Designing a minibinder against a staphylococcal YozE family protein

A tryptophan near the end of the target chain offers its broad indole ring to a binder, in a site that also holds several acidic side chains. The target is a YozE family protein from Staphylococcus, and the binder is a helical minibinder of 94 residues. Every structure and effect on binding here is a computed estimate, untested by experiment.

Target sequence: MSFYDYILNYIEDDDKFGDLAKDIEQDNYFSINETNIDKLKEYFDSEIDSDYIKEVAFESLDYYSEGKWI

Starting binder: SELERTRERYLRLMEKFHELLERSGDPEAALRAEFRELGLEPAQQEFYLNRFRQIAEAIGELSPEEKRAFATRAERGGFRAAVVRLFRELRAAQ

Folding the sequences together gives this model.
Amino acid sequence: MSFYDYILNYIEDDDKFGDLAKDIEQDNYFSINETNIDKLKEYFDSEIDSDYIKEVAFESLDYYSEGKWI
Amino acid sequence: SELERTRERYLRLMEKFHELLERSGDPEAALRAEFRELGLEPAQQEFYLNRFRQIAEAIGELSPEEKRAFATRAERGGFRAAVVRLFRELRAAQ
Repeated sequence: MSFYDYILNYIEDDDKFGDLAKDIEQDNYFSINETNIDKLKEYFDSEIDSDYIKEVAFESLDYYSEGKWI
Repeated sequence: SELERTRERYLRLMEKFHELLERSGDPEAALRAEFRELGLEPAQQEFYLNRFRQIAEAIGELSPEEKRAFATRAERGGFRAAVVRLFRELRAAQ
């Protein structure tokens, strides 16, 4: 399961992870098949300006890398 | 689109989770039948089944008072929203 598919499960949630999912869904440059954690971190480091949103993205990646639900 | 399929799939599965938590029987067999009907791959089936197990375990560990509060929230704001709040509270307690 790609991270894109993983995070979209939360898109209807009314919380910070749902907000992240909505941002990712609207990002036409996001790699929808990507599974590599290091590449995802590099993308988030380069494309997210907000420290708050970046922290949410990295927290989501930690859950994803462990195969856990948030 | 893939987004629309994912959104509808999880919404439908959350409704199914709620139904199965309220009745006796073999809920995992019923979920596996639903997964096959949705055409999910084996890895996806295990992923969503693990969510059901997490939710069932978390609700089952609540005190009677907490279970009543959860049920009230589910009635007022929907089962999915009650689950989101429950797991937010569990994370905050860690």

At the start, binder helix 3 sets Phe47, Tyr48 and Arg51 against that tryptophan, the target's Trp69. Helix 1 lies along target residues Leu8, Asn9, Ile11 and Glu12, while helix 5 reaches the target's Asp13 and Ile70. Each trial makes substitutions in the best binder so far, the parent sequence.

What's the binding verdict on L3S/V84A? Favorable: much stronger predicted binding. On helix 1, Leu3 lay against the target's Leu8, Ile11 and Glu25; serine keeps only Glu25, to which its hydroxyl adds a hydrogen bond. On helix 5, alanine touches target Asp13 as valine did. Binder Arg7 gains a salt bridge to Glu25, although binder Arg51 loses a hydrogen bond to the target backbone. Less hydrocarbon beside carboxylates may help, but this trial cannot divide the credit. Both substitutions enter the parent sequence.

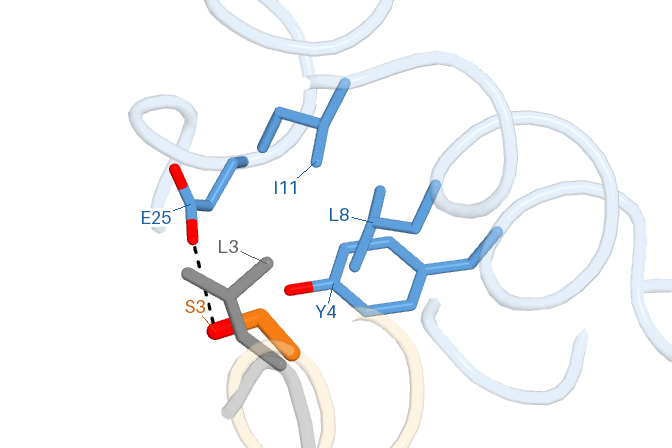
L3S beside target Tyr4, Leu8, Ile11 and Glu25, with the old side chain gray, the new one orange and target residues blue. The close-ups each come from a single predicted structure, whose polar contacts are dashed; the text follows the consensus of the predictions, so the two can differ.

What's the likely effect of E2N/A84T? A predicted loss in binding. Asparagine removes a negative charge on helix 1 near target Asp5 and only grazes target Ile32, while threonine adds a hydrogen bond to target Asp13. Both look helpful, so the contacts leave the loss unexplained. Neither is kept.

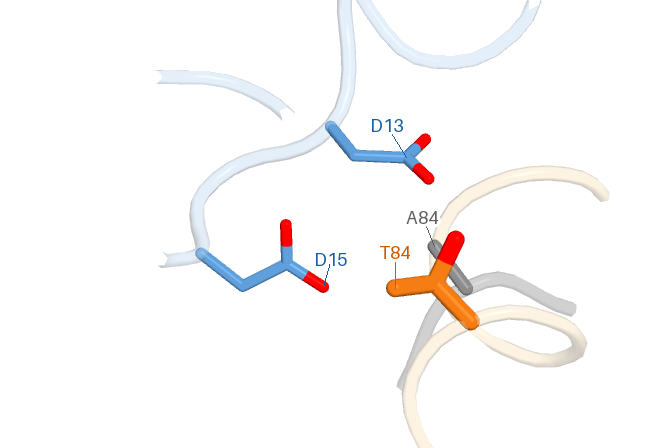
A84T with target Asp13 and Asp15.

Is T6I expected to increase affinity for the target? Yes, an increase is expected. Thr6 on helix 1 rested on the target's Leu8 and Asn9, whereas isoleucine has no lasting contact. Binder Arg7 now lies against those two residues, Ser3 moves its hydrogen bond from target Glu25 to target Asp5, and binder Glu2 no longer sits near Asp5. The benefit may come from this resettling of the helix. T6I is carried forward.

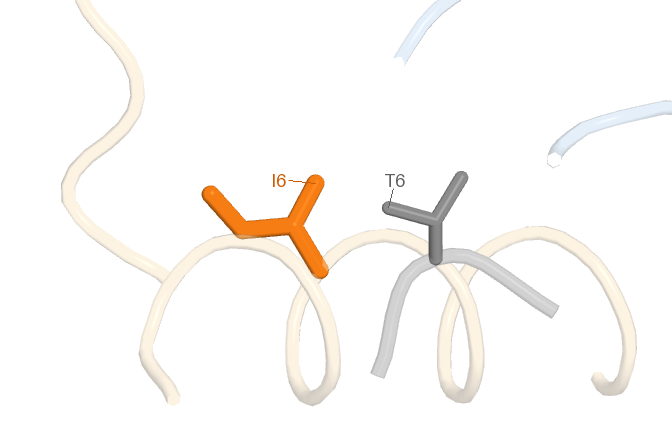
T6I, with the old binder laid onto the new pose and no target residue close enough to draw.

Can you tell me whether binding gets worse or better with R80P/A84V? Much worse, the prediction says. Arg80 on helix 5 made a salt bridge with target Glu12, and Ala84 brushed target Asp13 and Asp15. The variant cannot be placed reliably, so its contacts are unknown. Proline removes the charge and tends to disrupt helices, but valine may share the blame. The parent sequence stands.

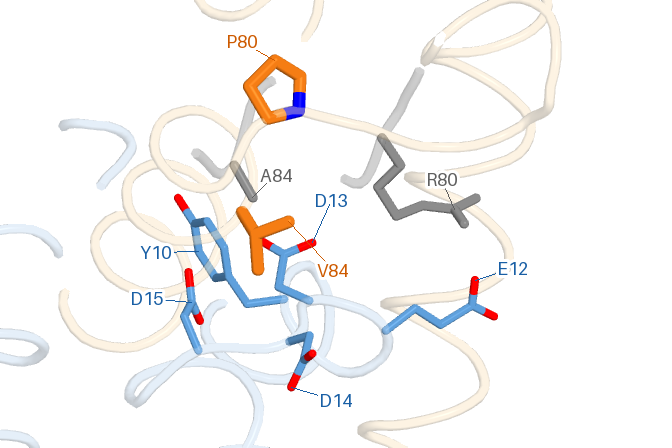
R80P/A84V laid onto the earlier pose, with target Tyr10, Glu12, Asp13, Asp14 and Asp15.

What's the verdict on A84V alone? Unfavorable: weaker predicted binding. Valine presses on target Asp13, which alanine hardly reached, and the binder shifts. Its Ser3 trades target Asp5 for Glu25, its Ile6 meets target Tyr4, and its Arg7 leaves target Leu8 and Asn9. Extra bulk on helix 5 seems to displace helix 1, and alanine stays.

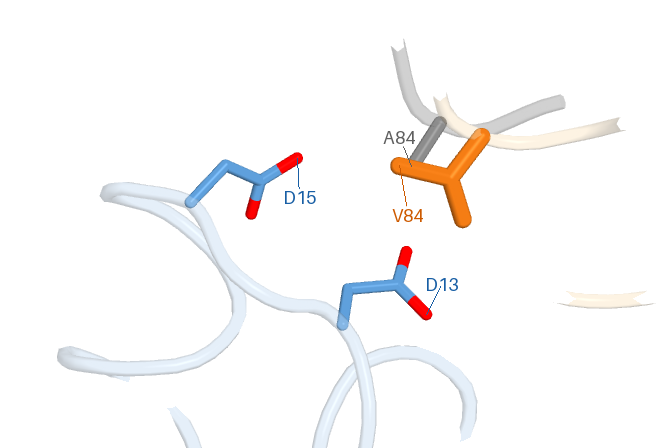
A84V with target Asp13 and Asp15.

What's the likely effect of S3L? A large predicted loss in binding. Leucine gives up serine's hydrogen bond to target Asp5 and leans on target Ile11 and Glu25. Binder Arg7 gains a salt bridge to target Glu12 but comes off Leu8 and Asn9. This isolated reversal suggests that a small polar residue suits the acidic surroundings, and serine is retained.

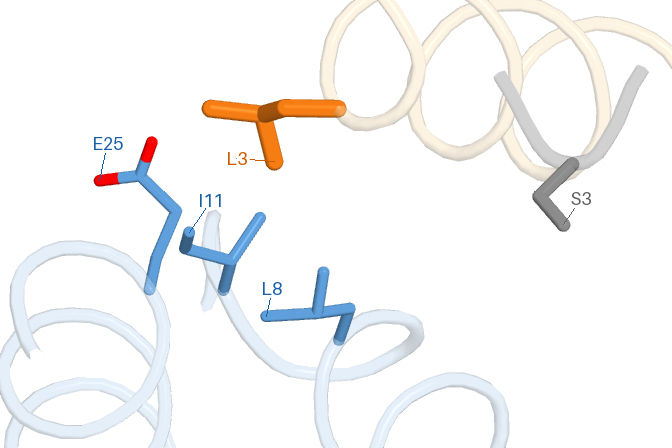
S3L, with the old binder laid onto the new pose, beside target Leu8, Ile11 and Glu25.

Is F47L expected to increase affinity? No; a large decrease is expected. Phe47 on helix 3 contacts the target's Met1, Tyr6 and Trp69. Leucine keeps Met1 and Trp69, including a backbone hydrogen bond to the latter, but loses Tyr6, and the binder's Tyr10 also parts from Trp69. The ring probably fills this aromatic corner better, and it stays.

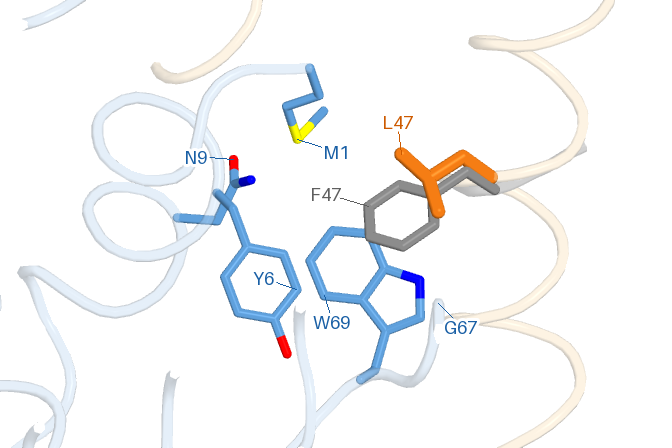
F47L among target Met1, Tyr6, Asn9, Gly67 and Trp69.

Does binding get worse or better with Q54L? Much worse, by prediction. Glutamine and leucine alike only skim target Trp69 from helix 3, so local contacts do not explain it. The pose moves: binder Arg91 gains a salt bridge to target Asp15, while helix 1 loses contacts with target Asp5, Asn9 and Glu12. The substitution is dropped.

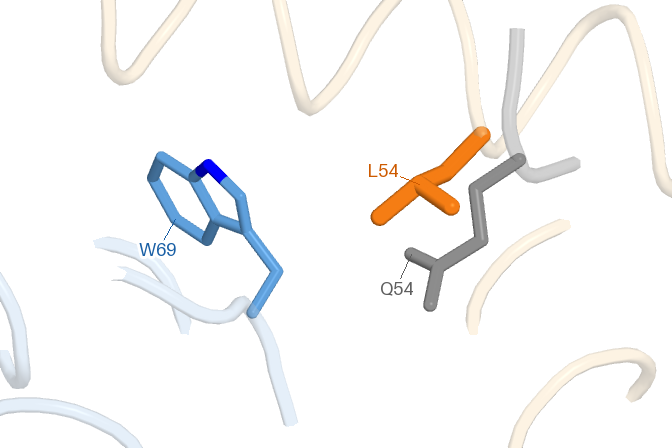
Q54L near target Trp69.

What's the binding verdict on A84L? Unfavorable: much weaker predicted binding. Leucine bears on target Asp13, and helix 1 rearranges as it did with valine. Alanine, valine and leucine fare progressively worse, suggesting little room for a greasy side chain beside this aspartate. Ala84 remains.

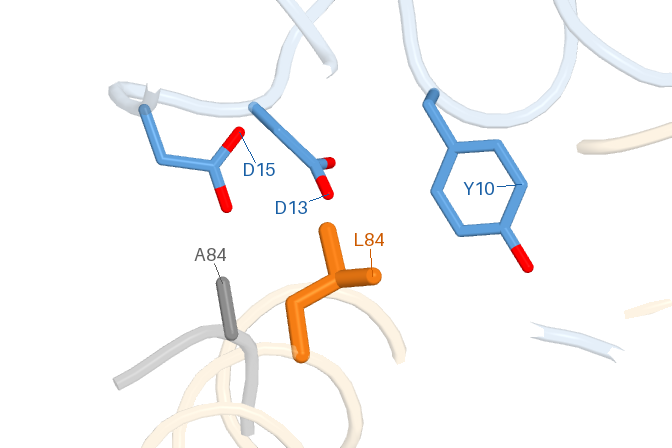
A84L with target Asp13 and Asp15.

What's the likely effect of F87W? A large loss in modeled binding. Phe87 on helix 5 scarcely reaches target Ile70, while tryptophan hydrogen-bonds to that residue's backbone. Yet the binder shifts, taking Ser3 off target Asp5 and Arg7 off target Leu8 and Asn9. Accommodating the larger ring may cost more than the bond returns. The parent sequence is unchanged.

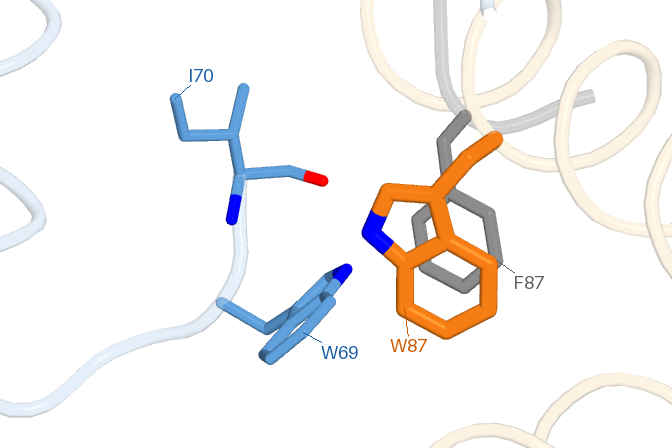
F87W beside target Trp69 and Ile70.

Is R51A/F87N expected to increase affinity? No; a large decrease is expected. Alanine still touches target Trp69 but lacks arginine's hydrogen bond to the target's Ile70 backbone. Asparagine bonds to the Trp69 backbone, and binder Met14 also reaches Trp69, yet the pose shifts and Ser3 and Arg7 again lose those partners. Either substitution could be responsible, and both are discarded.

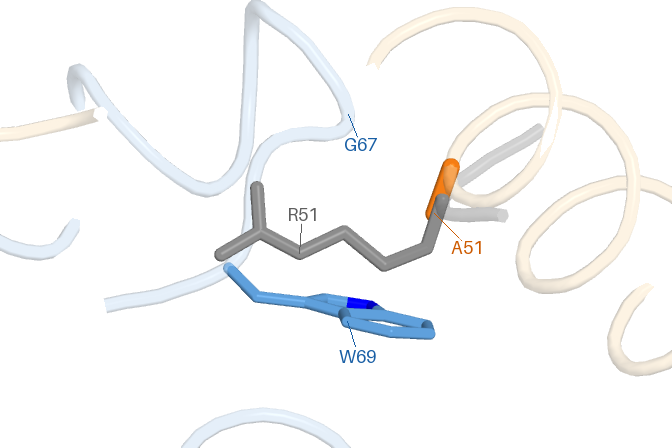
R51A, with the old binder laid onto the new pose, beside target Gly67 and Trp69.

Can you tell me, please, how binding fares with Y48A/R80N? It is predicted to be much worse. Tyr48 lay against the target's Met1, Asn9 and Trp69 and hydrogen-bonded to Asn9, while Arg80 paired with target Glu12. No dependable pose emerges. Losing a ring and a charge together plausibly explains the result, though their shares are unknown. Neither substitution is kept.

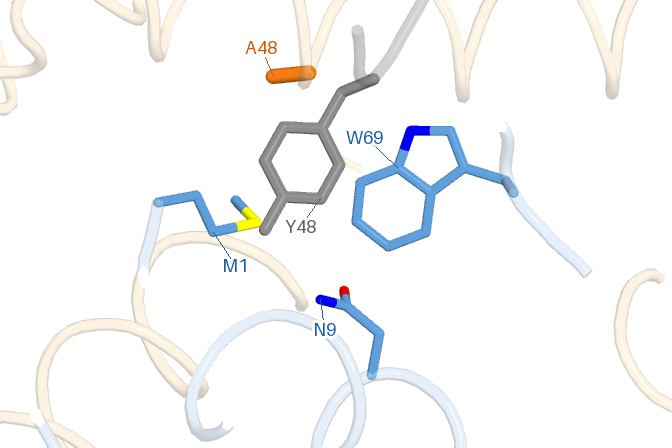
Y48A with target Met1, Asn9 and Trp69.

What's the verdict on S3N/R51L? Unfavorable: much weaker predicted binding, with the binder's placement uncertain. Ser3 bonded to target Asp5, and Arg51 to the backbone of target Ile70. Leucine's side chain cannot donate a hydrogen bond, and asparagine has a different reach from serine, so either may do harm. The parent sequence holds.

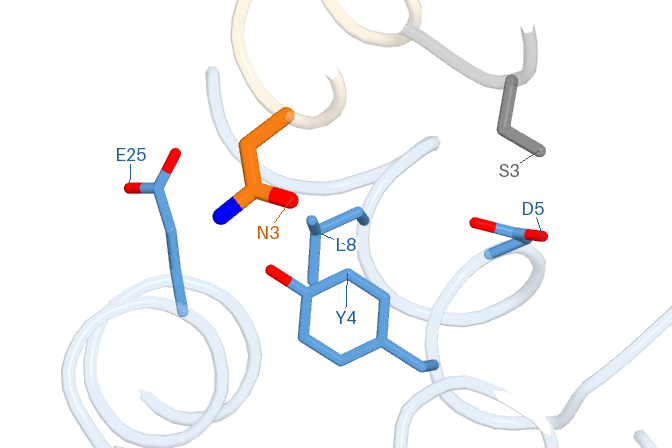
S3N laid onto the earlier pose, with target Tyr4, Asp5, Leu8 and Glu25.

What's the likely effect of F47M/R51E? A large predicted loss in binding. Both original residues rested on target Trp69, and the variant gives no trustworthy pose to inspect. Methionine lacks the flat ring, and glutamate brings negative charge toward an acidic target, two possible causes that this trial cannot separate. Both are set aside.

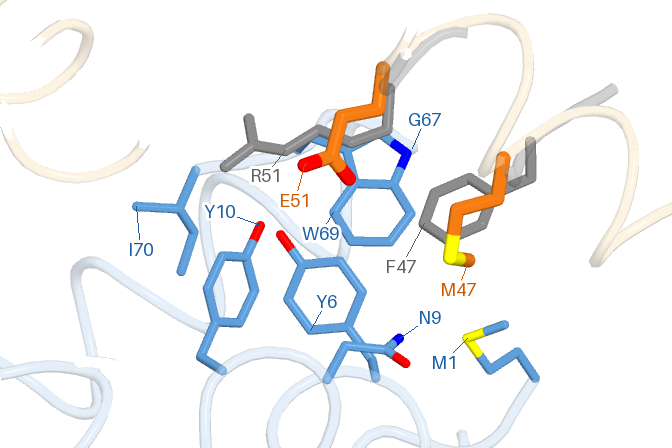
F47M/R51E laid onto the earlier pose, with target residues including Met1, Tyr6, Trp69 and Ile70.

Is G77E expected to increase affinity? Yes, an increase is expected. Neither glycine nor glutamate at this helix 4 position holds a steady contact with the target, so the interface offers no explanation. Glutamate favors helices more than glycine does and may steady the binder's fold. G77E joins the parent sequence.

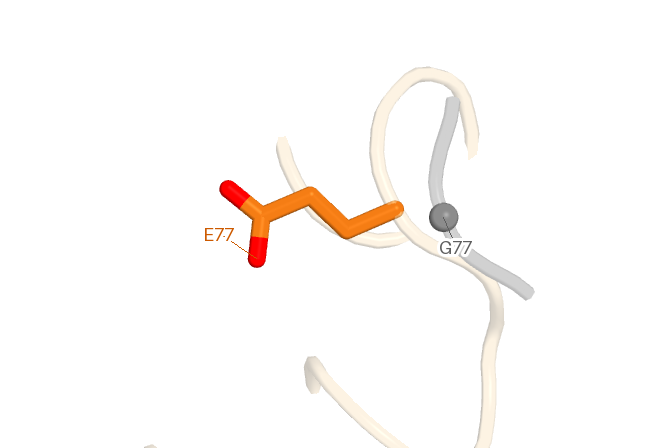
G77E, with no target residue close enough to draw.

Does binding get worse or better with Q44D/F87G? Much worse, according to the prediction. On helix 3, aspartate turns a glancing contact with target Met1 into packing and a hydrogen bond to its backbone, while glycine gives up the light touch on target Ile70. The pose shifts, and helix 1 rearranges as it did with A84V. Phe87 might support the binder's own structure, but its role is not isolated here. Neither substitution is retained.

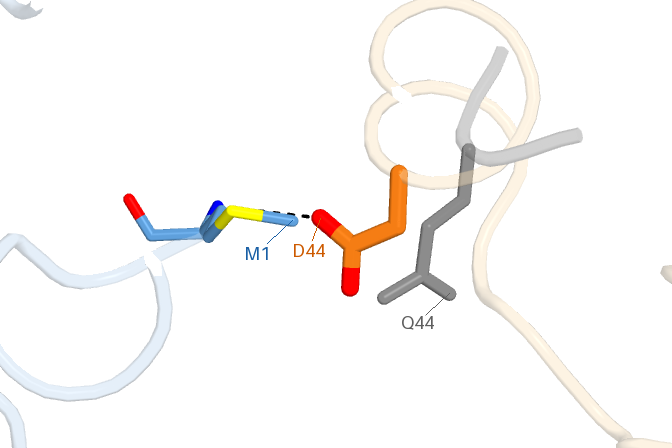
Q44D beside target Met1.

The best design overall carries L3S/T6I/G77E/V84A. It is predicted to bind much better than the start, with a confidently modeled interface.

Final binder: SESERIRERYLRLMEKFHELLERSGDPEAALRAEFRELGLEPAQQEFYLNRFRQIAEAIGELSPEEKRAFATRAEREGFRAAVARLFRELRAAQ

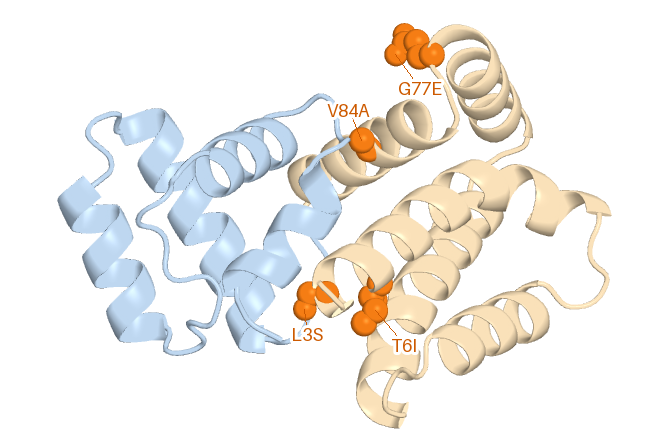
The final complex, with the target pale blue, the binder pale orange and side chains that differ from the start as orange spheres.

What, then, does this target want? Around its Trp69, the predictions favor aromatic binder residues: Tyr10, Phe47, which also reaches target Met1 and Tyr6, and Tyr48, which hydrogen-bonds to target Asn9. Binder Arg51 completes the group by bonding to the target's Ile70 backbone. Along the acidic stretch, the favored design pairs its small polar Ser3 and positive Arg7 with target Asp5, and its Arg80 with target Glu12. Of these, only Phe47 and Ser3 are supported by single substitutions; the others rest on modeled contacts or paired changes.

The predictions also favor a small alanine at binder position 84, and isoleucine at 6 and glutamate at 77, though these last two make no steady contact. They argue against leucine at 3, 47 or 54, added bulk at 84 and tryptophan at 87. A new local contact tends to be a poor trade when it comes with pulling helix 1 from its seat on the target's Asp5, Leu8 and Asn9.